Engineer: The target is a PadR family transcriptional regulator: MNIENTQSQMRKGVLEYCILSIIKRGEAYPGDIIEEMKNAGLQLLEGTLYPLLNRLKNAEVLSYQWVESTSGPPRKYFSLTEKGCAFYSLLETTWNELATGVETLTRQKSDDICADLEASSEADEEEKSEDRVESVTDNNGDE

The starting design is an 88-residue minibinder: GASLYRALARLFYNQFDAYLDRAQREAAANGDDDEEDEEELARKEMALEDLMEEFWARLRKAADAGDDDAAIEALIRFERRFIRIINS

In silico complex, binder last:
Amino acid sequence: MNIENTQSQMRKGVLEYCILSIIKRGEAYPGDIIEEMKNAGLQLLEGTLYPLLNRLKNAEVLSYQWVESTSGPPRKYFSLTEKGCAFYSLLETTWNELATGVETLTRQKSDDICADLEASSEADEEEKSEDRVESVTDNNGDE
Amino acid sequence: GASLYRALARLFYNQFDAYLDRAQREAAANGDDDEEDEEELARKEMALEDLMEEFWARLRKAADAGDDDAAIEALIRFERRFIRIINS
Repeated sequence: MNIENTQSQMRKGVLEYCILSIIKRGEAYPGDIIEEMKNAGLQLLEGTLYPLLNRLKNAEVLSYQWVESTSGPPRKYFSLTEKGCAFYSLLETTWNELATGVETLTRQKSDDICADLEASSEADEEEKSEDRVESVTDNNGDE
Repeated sequence: GASLYRALARLFYNQFDAYLDRAQREAAANGDDDEEDEEELARKEMALEDLMEEFWARLRKAADAGDDDAAIEALIRFERRFIRIINS
């Protein structure tokens, strides 16, 4: 089982929604997107971002233009198209429904097998250590 | 002078845009969803952006100094490195 692939798939849908949310607030240069994601605690590599932006552009969800600057070279700024705004609205609805469902299922407060297994393992380790130190108590023949 | 070099710089930026757009469309339209090809294209795009930053800085410095020879050298250097990156 490849845990990295599982983690990557879990993040993929969330990253796209976050990136589109950033661009929705105003046209964005890829470097700004990476910085905003980093500040939110969502590490994003350029090698992941550029193919995603290009796929969204080819799907006509995004468009871009070169924006001139007096202090440096022109930069490629991405913005949402009308199709992109409609797509974003559907994505937002889907995300809200998903987030609600996930919270419902993961906020379970009754039983926790993982906590039970860890507590049992820690008790076994403490018992083994105490048994090596306190093996005399077993010699009592006491039950 | 300087206005000519700015016009040439826009032509090279337009060539960048055309190359990247075409390469990205070809990668997306290809029936093989090859992540290695997408990663290679992304690396070239990042290298071309770095090259554009360097070129702009050299061209601006030459224009501020009125140094046409430095501007021509910047253009020649940019073209050679651009070709190397896209063929790499």

Which site are we looking at?

Analyst: It spans the target's helical stretch from Glu46 to Asn58, the strands carrying Tyr64, Trp66, Arg75 and Lys76, and the loop from Glu68 to Pro74. The starting design has no reliable pose. Every structure and binding outcome here is computed, not measured.

Engineer: Does the first trial, isoleucine in place of the binder's Ala42 and asparagine in place of Glu49, give the target a stronger partner?

Analyst: No, a weaker one is predicted. The edits add bulk and remove a charge in helix 2, but neither design docks convincingly, so contacts cannot explain it.

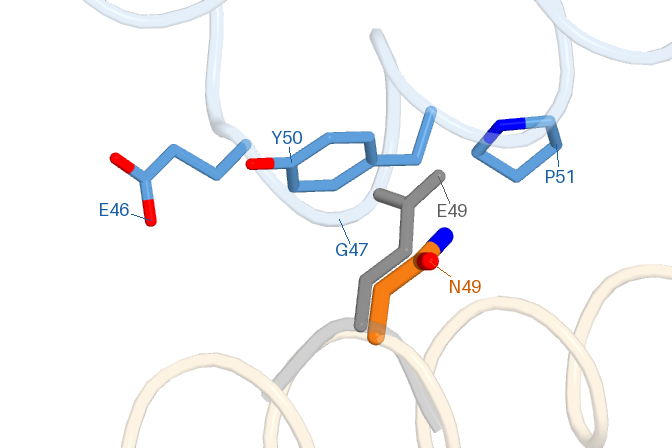
Asparagine replacing Glu49 near target Tyr50 and Pro51, old binder overlaid on the new pose, with the old side chain gray, the new orange and target residues blue. Each close-up shows one of several predicted models, with close polar atoms joined by dashes; only those that persist from model to model count as bonds in the text.

Engineer: Does a variant with tyrosine in place of Ala42, asparagine in place of Glu53 and leucine in place of Trp56 outperform the start?

Analyst: No, it is predicted to underperform. Helix 2 gains one aromatic ring and loses another, along with an acid, and the pose stays uncertain.

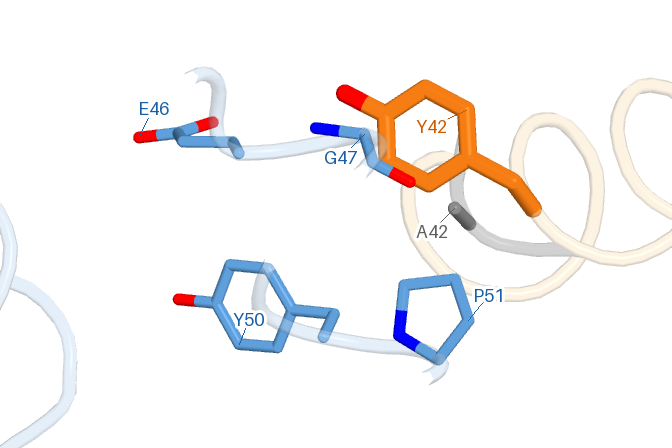
Tyrosine replacing Ala42 near target Tyr50 and Pro51.

Engineer: Would arginine in place of Glu38 and leucine in place of Met52 be worth keeping?

Analyst: No, modelled binding declines. This charge reversal and branched side chain in helix 2 leave no dependable contacts to interpret.

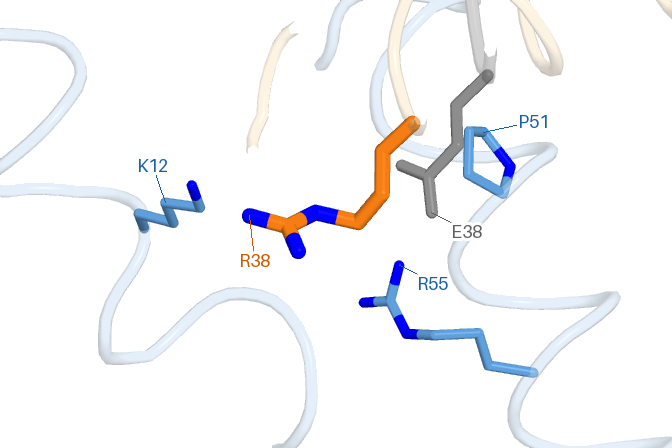
Arginine replacing Glu38 near target Lys12, Pro51 and Arg55.

Engineer: Do tyrosine in place of Arg25 and aspartate in place of Glu38 reduce affinity?

Analyst: Yes, predicted affinity decreases. Helix 1 loses a positive charge and the helix 2 acid shortens, again without a settled pose. The start remains the best design so far.

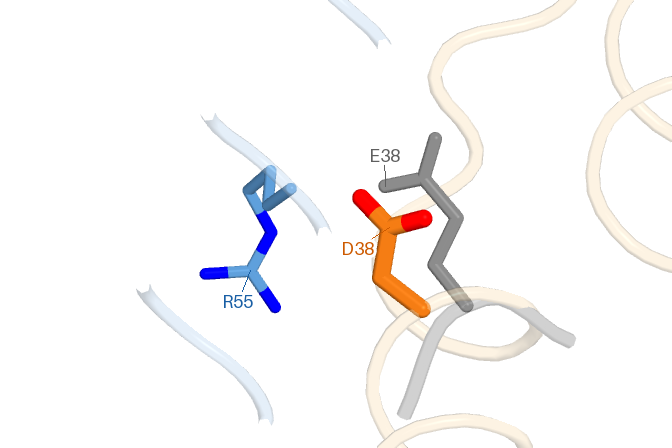
Aspartate replacing Glu38 near target Arg55, with the old binder overlaid on the new pose.

Engineer: What is the net effect of isoleucine in place of Met46?

Analyst: A net gain in predicted binding. A credible pose appears, with the binder's Ile46, in helix 2, resting against the target's Glu46 and Tyr50. A compact, branched side chain probably fits there better than flexible methionine. The edit carries forward.

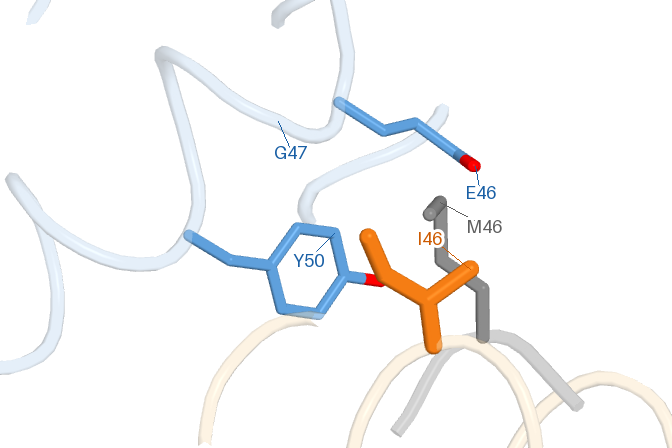
Isoleucine replacing Met46 beside target Glu46, Gly47 and Tyr50.

Engineer: Do arginine in place of Tyr13, valine in place of Leu20 and glutamine in place of Ser88 make a stronger partner than the best design so far?

Analyst: Yes, a stronger one is predicted, and all three stay. In helix 1, Tyr13 lay against target Pro73 and Pro74. Arg13 lies against Trp66 and Pro74 and forms a salt bridge with Glu68, plausibly suiting a patch that is both nonpolar and acidic. Val20 gives up a slight touch on target Lys76, and position 88 makes no lasting contact either way. The binder's Ala9 and Met52 also gain contacts with the loop prolines. No edit can be credited alone.

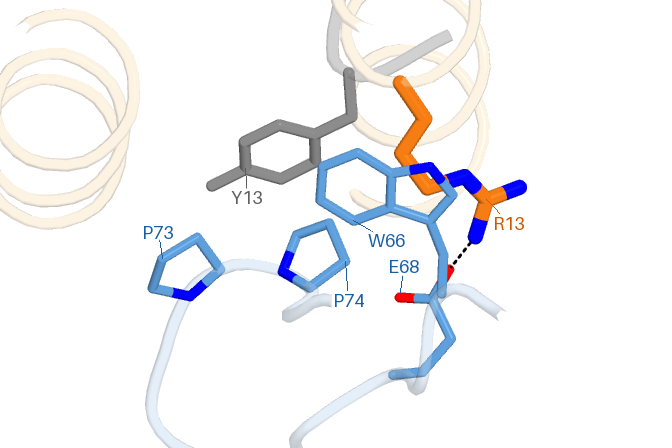
Arginine replacing Tyr13 among target Trp66, Glu68, Pro73 and Pro74.

Engineer: Does a variant with isoleucine in place of Phe16, leucine in place of Gln24 and alanine in place of Arg60 outperform that design?

Analyst: No, it is predicted to underperform. Position 16 loses its packing against target Trp66, and position 60 its faint contact with Thr70 and Ser71. Leu24 touches target Asn54 but cannot make glutamine's hydrogen bond to Lys57, which may be part of the cost.

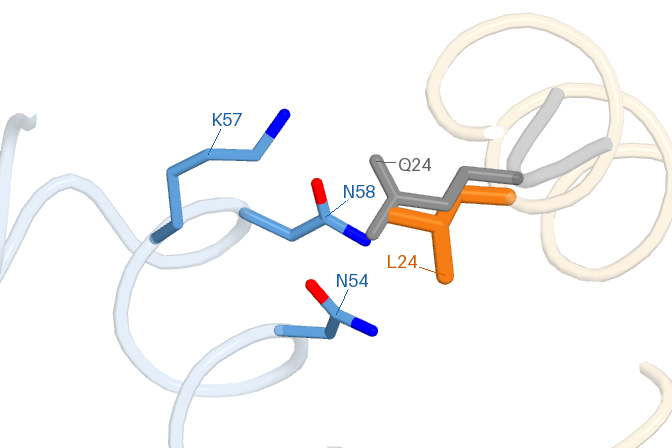
Leucine replacing Gln24 near target Asn54, Lys57 and Asn58.

Engineer: Would glutamate in place of Arg13, leucine in place of Ile46, arginine in place of Glu49 and aspartate in place of Glu53 be worth keeping?

Analyst: No, predicted binding declines sharply and the pose becomes unreliable. Binder Arg13 paired with target Glu68, Ile46 and Glu49 both met Tyr50, and Glu53 paired with Arg75. An acid at 13 could repel Glu68, and arginine at 49 could disrupt a hydrogen bond to Tyr50, though neither is tested alone.

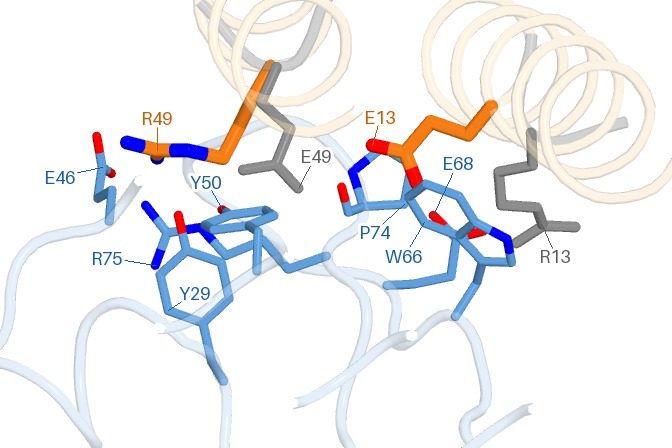
Glutamate replacing Arg13 and arginine replacing Glu49, overlaid on the earlier pose near target Tyr50, Trp66 and Glu68.

Engineer: Do tyrosine in place of Leu41 and valine in place of Ile46 reduce affinity?

Analyst: Yes, predicted affinity falls steeply, with no trustworthy pose. Leu41 only grazed target Asn54, and tyrosine is bulkier. Valine is a carbon short of isoleucine and may fill the space beside target Tyr50 less well.

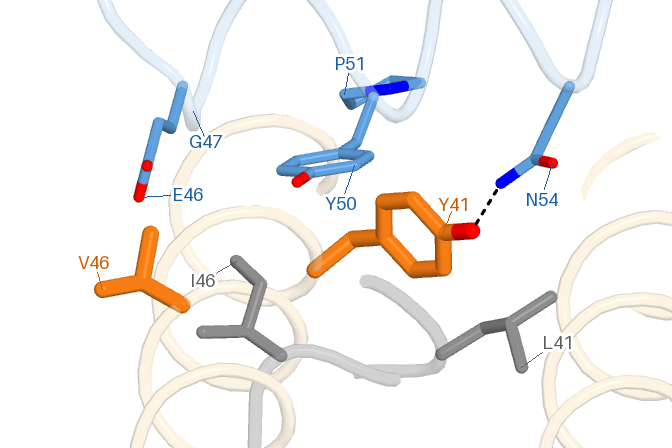
Valine replacing Ile46 and tyrosine replacing Leu41 near target Tyr50, Pro51 and Asn54.

Engineer: What is the net effect of methionine in place of Asp21, histidine in place of Gln24 and valine in place of Ile46?

Analyst: A large predicted loss, and again no firm pose. Asp21 had no stable contact, but Gln24 bonded to target Lys57 and Ile46 packed against Tyr50. Valine at 46 is common to both of these setbacks, which is suggestive without isolating it.

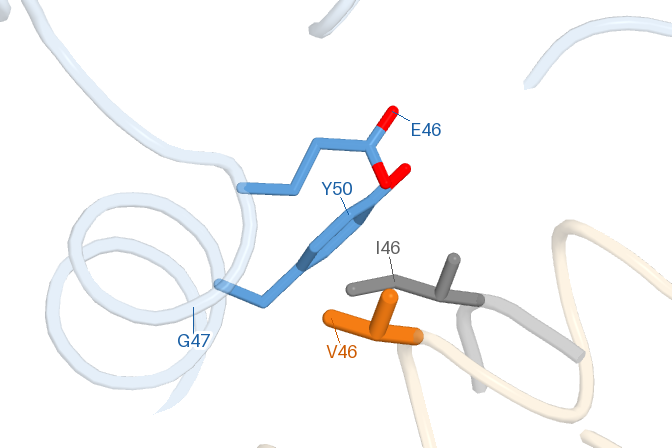
Valine replacing Ile46 beside target Glu46, Gly47 and Tyr50.

Engineer: Does serine in place of Glu45 make a stronger partner?

Analyst: No, a far weaker one is predicted, and this edit alone unsettles the pose. From helix 2, Glu45 lay against target Tyr50 and hydrogen-bonded to Asn54. Serine is probably too short to do both.

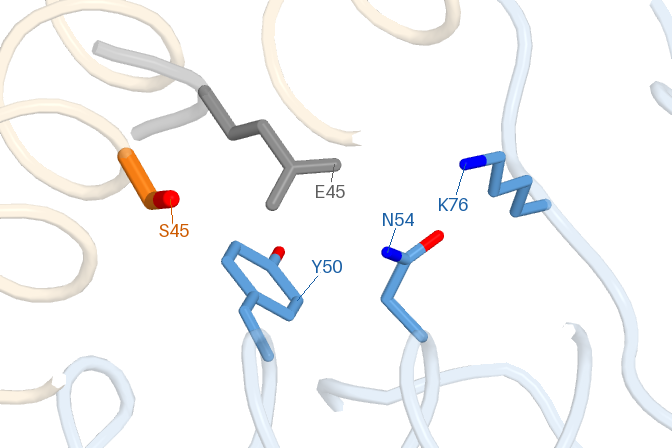
Serine replacing Glu45 near target Tyr50, Asn54 and Lys76.

Engineer: Does a variant with serine in place of Leu41, aspartate in place of Glu49, glutamine in place of Glu53 and tyrosine in place of Trp56 outperform the best design so far?

Analyst: No, it underperforms badly in the prediction and lacks a credible pose. Besides Leu41's light touch on target Asn54, the edits disturb Glu49's bond to Tyr50 and Glu53's salt bridge to Arg75. Trp56 covered target Gly72 to Pro74 and bonded to the Gly72 backbone, a fit that a smaller ring may not reproduce.

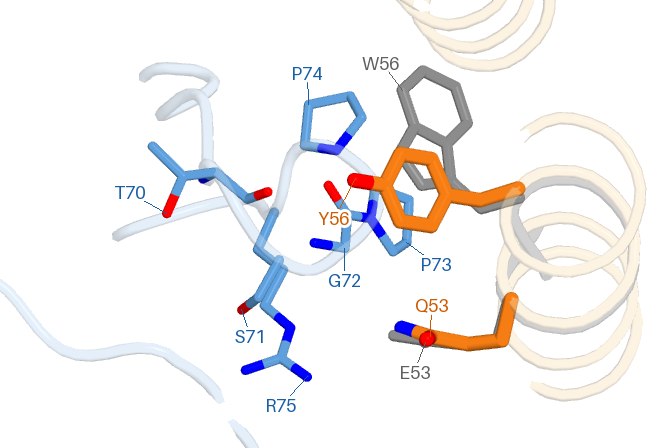
Tyrosine replacing Trp56 and glutamine replacing Glu53, overlaid on the earlier pose beside target Thr70 to Arg75.

Engineer: Would serine in place of Ala9, arginine in place of Leu11, aspartate in place of Glu53 and glutamate in place of Arg58 be worth keeping?

Analyst: Yes, modelled binding improves, so all four carry forward. Ser9, in helix 1, still touches target Pro74, and its hydroxyl adds a hydrogen bond to Glu68. Asp53 loses contact with target Pro73 but keeps the Arg75 salt bridge, so a shorter acid can serve. Binder positions 11 and 58 make no steady contact before or after, while Gln24 gains a bond to target Asn58. The credit cannot be divided.

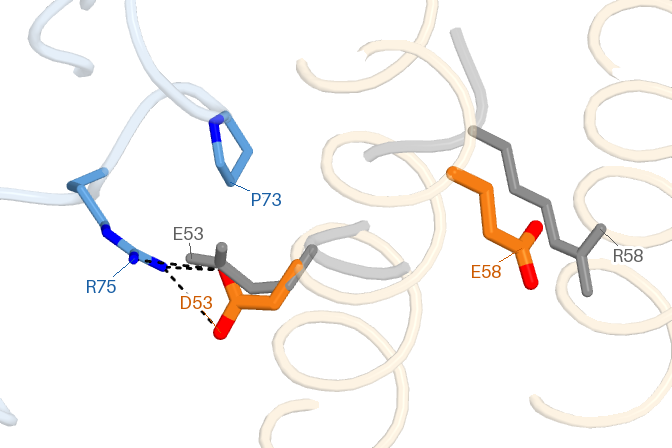
Aspartate replacing Glu53 and glutamate replacing Arg58, with target Pro73 and Arg75.

Engineer: Does arginine in place of Ser9 reduce affinity?

Analyst: Yes, predicted affinity drops greatly. Yet Arg9 keeps the contact with target Pro74 and turns the Glu68 hydrogen bond into a salt bridge. Binder Asp21 and Met52 gain contacts with target Lys57 and Trp66, while Phe16 loses Lys76. The contacts don't explain the drop, though crowding beside the binder's Arg13 is possible.

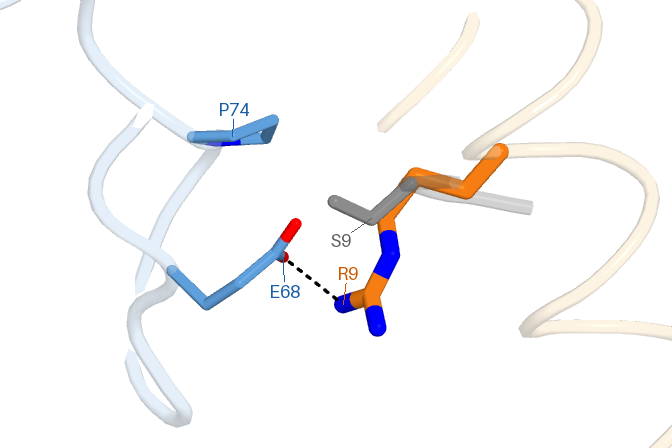
Arginine replacing Ser9 beside target Glu68 and Pro74.

Engineer: What is the net effect of glutamate in place of Asp17?

Analyst: A large loss in predicted binding. Either acid, in helix 1, packs against and hydrogen-bonds to target Tyr64 and Trp66. However, binder Ser9 loses Glu68 and Pro74, and Phe16 loses Lys76. The extra carbon may shift the helix.

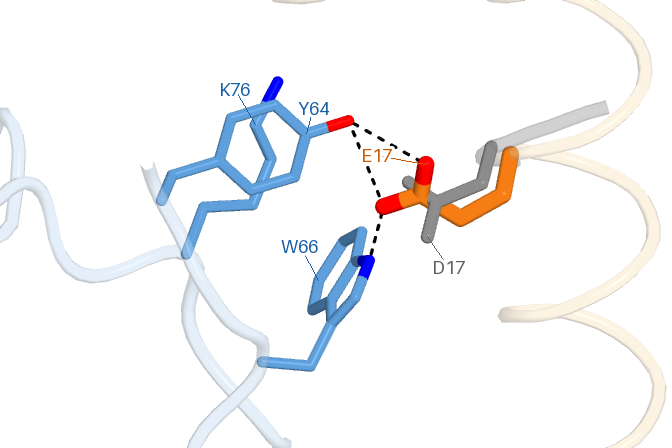
Glutamate replacing Asp17 near target Tyr64, Trp66 and Lys76.

Engineer: Do aspartate in place of Glu45 and arginine in place of Ile46 make a stronger partner?

Analyst: No, a much weaker one is predicted, with no dependable pose. Glu45 reached target Tyr50, Asn54 and, in this design, Lys76 through a salt bridge. Aspartate may fall short, while arginine puts a long, charged chain where Ile46 packed.

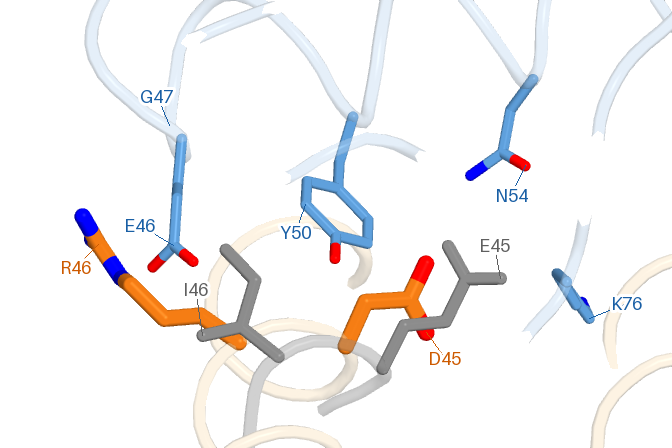
Aspartate replacing Glu45 and arginine replacing Ile46, overlaid on the earlier pose near target Glu46, Tyr50, Asn54 and Lys76.

Engineer: Does a variant with tyrosine in place of Arg13, valine in place of Leu41 and tyrosine in place of Asp53 outperform the best design so far?

Analyst: No, it is predicted to underperform by a wide margin. The tyrosines rest on target Pro74 and Pro73, but the salt bridges to Glu68 and Arg75 vanish, as does Arg13's contact with Trp66. Val41 no longer brushes target Asn54, and other contacts rearrange. Ring packing seems a poor substitute for those charge pairs.

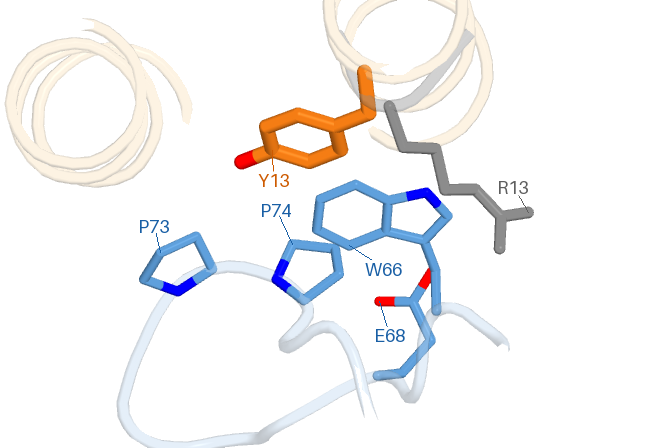
Tyrosine replacing Arg13 among target Trp66, Glu68, Pro73 and Pro74.

Engineer: Would serine in place of Gln15 and isoleucine in place of Phe16 be worth keeping?

Analyst: Yes, predicted binding improves, and both stay. Neither new helix 1 residue holds a target contact, although Phe16 had touched Trp66 and Lys76. Binder Asp21 gains a salt bridge to target Lys57, Met52 meets Trp66 and Asp53 meets Pro73, while Ser9 loses its contacts and Gln24 its bond to Asn58. Similar shifts accompanied losses, so they don't explain this gain. Ile16 also appeared in a weaker variant, so its effect may depend on the accompanying edits.

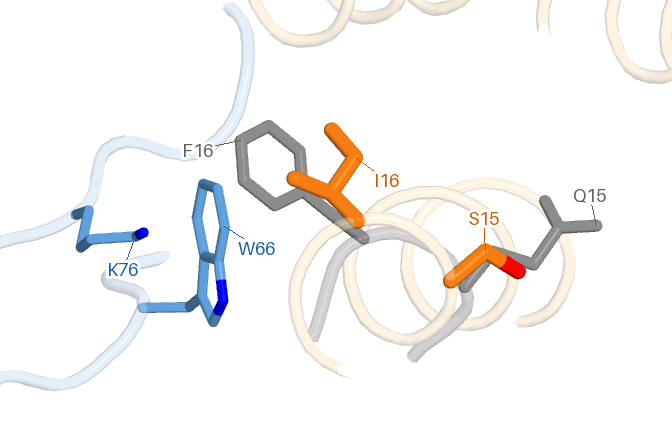
Isoleucine replacing Phe16 and serine replacing Gln15, with target Trp66 and Lys76.

Engineer: Which design is best overall?

Analyst: That one, with a confident modelled interface and far better predicted binding than the start: GASLYRALSRRFRNSIDAYVDRAQREAAANGDDDEEDEEELARKEIALEDLMDEFWAELRKAADAGDDDAAIEALIRFERRFIRIINQ

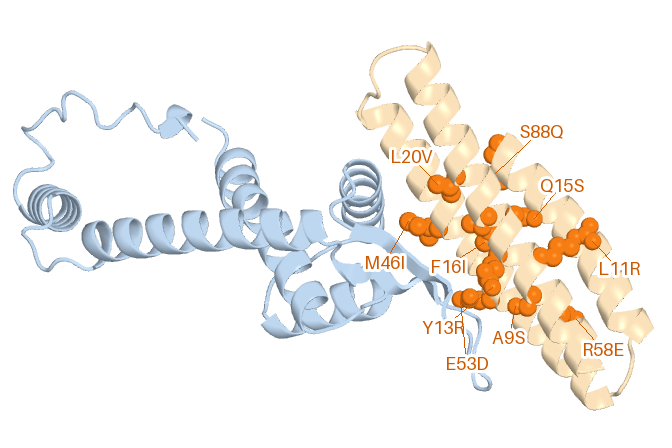
The final complex, target pale blue and binder pale orange, with side chains that differ from the start as orange spheres.

Engineer: What does this target want from a binder?

Analyst: On binder helix 2, the predictions favor isoleucine at 46 and long acids at 45 and 49, all gathered around target Tyr50, with Glu45 also reaching Asn54 and Lys76. Binder Glu38 pairs with target Arg55, small Ala42 sits against Pro51, and an acid at 53 pairs with Arg75. Met52 meets target Trp66 and Pro74, and Trp56 covers the loop around Gly72.

On helix 1, they favor arginine at 13 for target Glu68 and Trp66, a short acid at 17 for Tyr64 and Trp66, and Asp21 and Gln24 for Lys57.

Single edits argue against serine at 45, methionine at 46, arginine at 9 and glutamate at 17. Combined edits argue, less firmly, against other replacements for Ile46 and against removing the charges at 13 and 53. Side-chain length appears to matter here even when the charge already matches.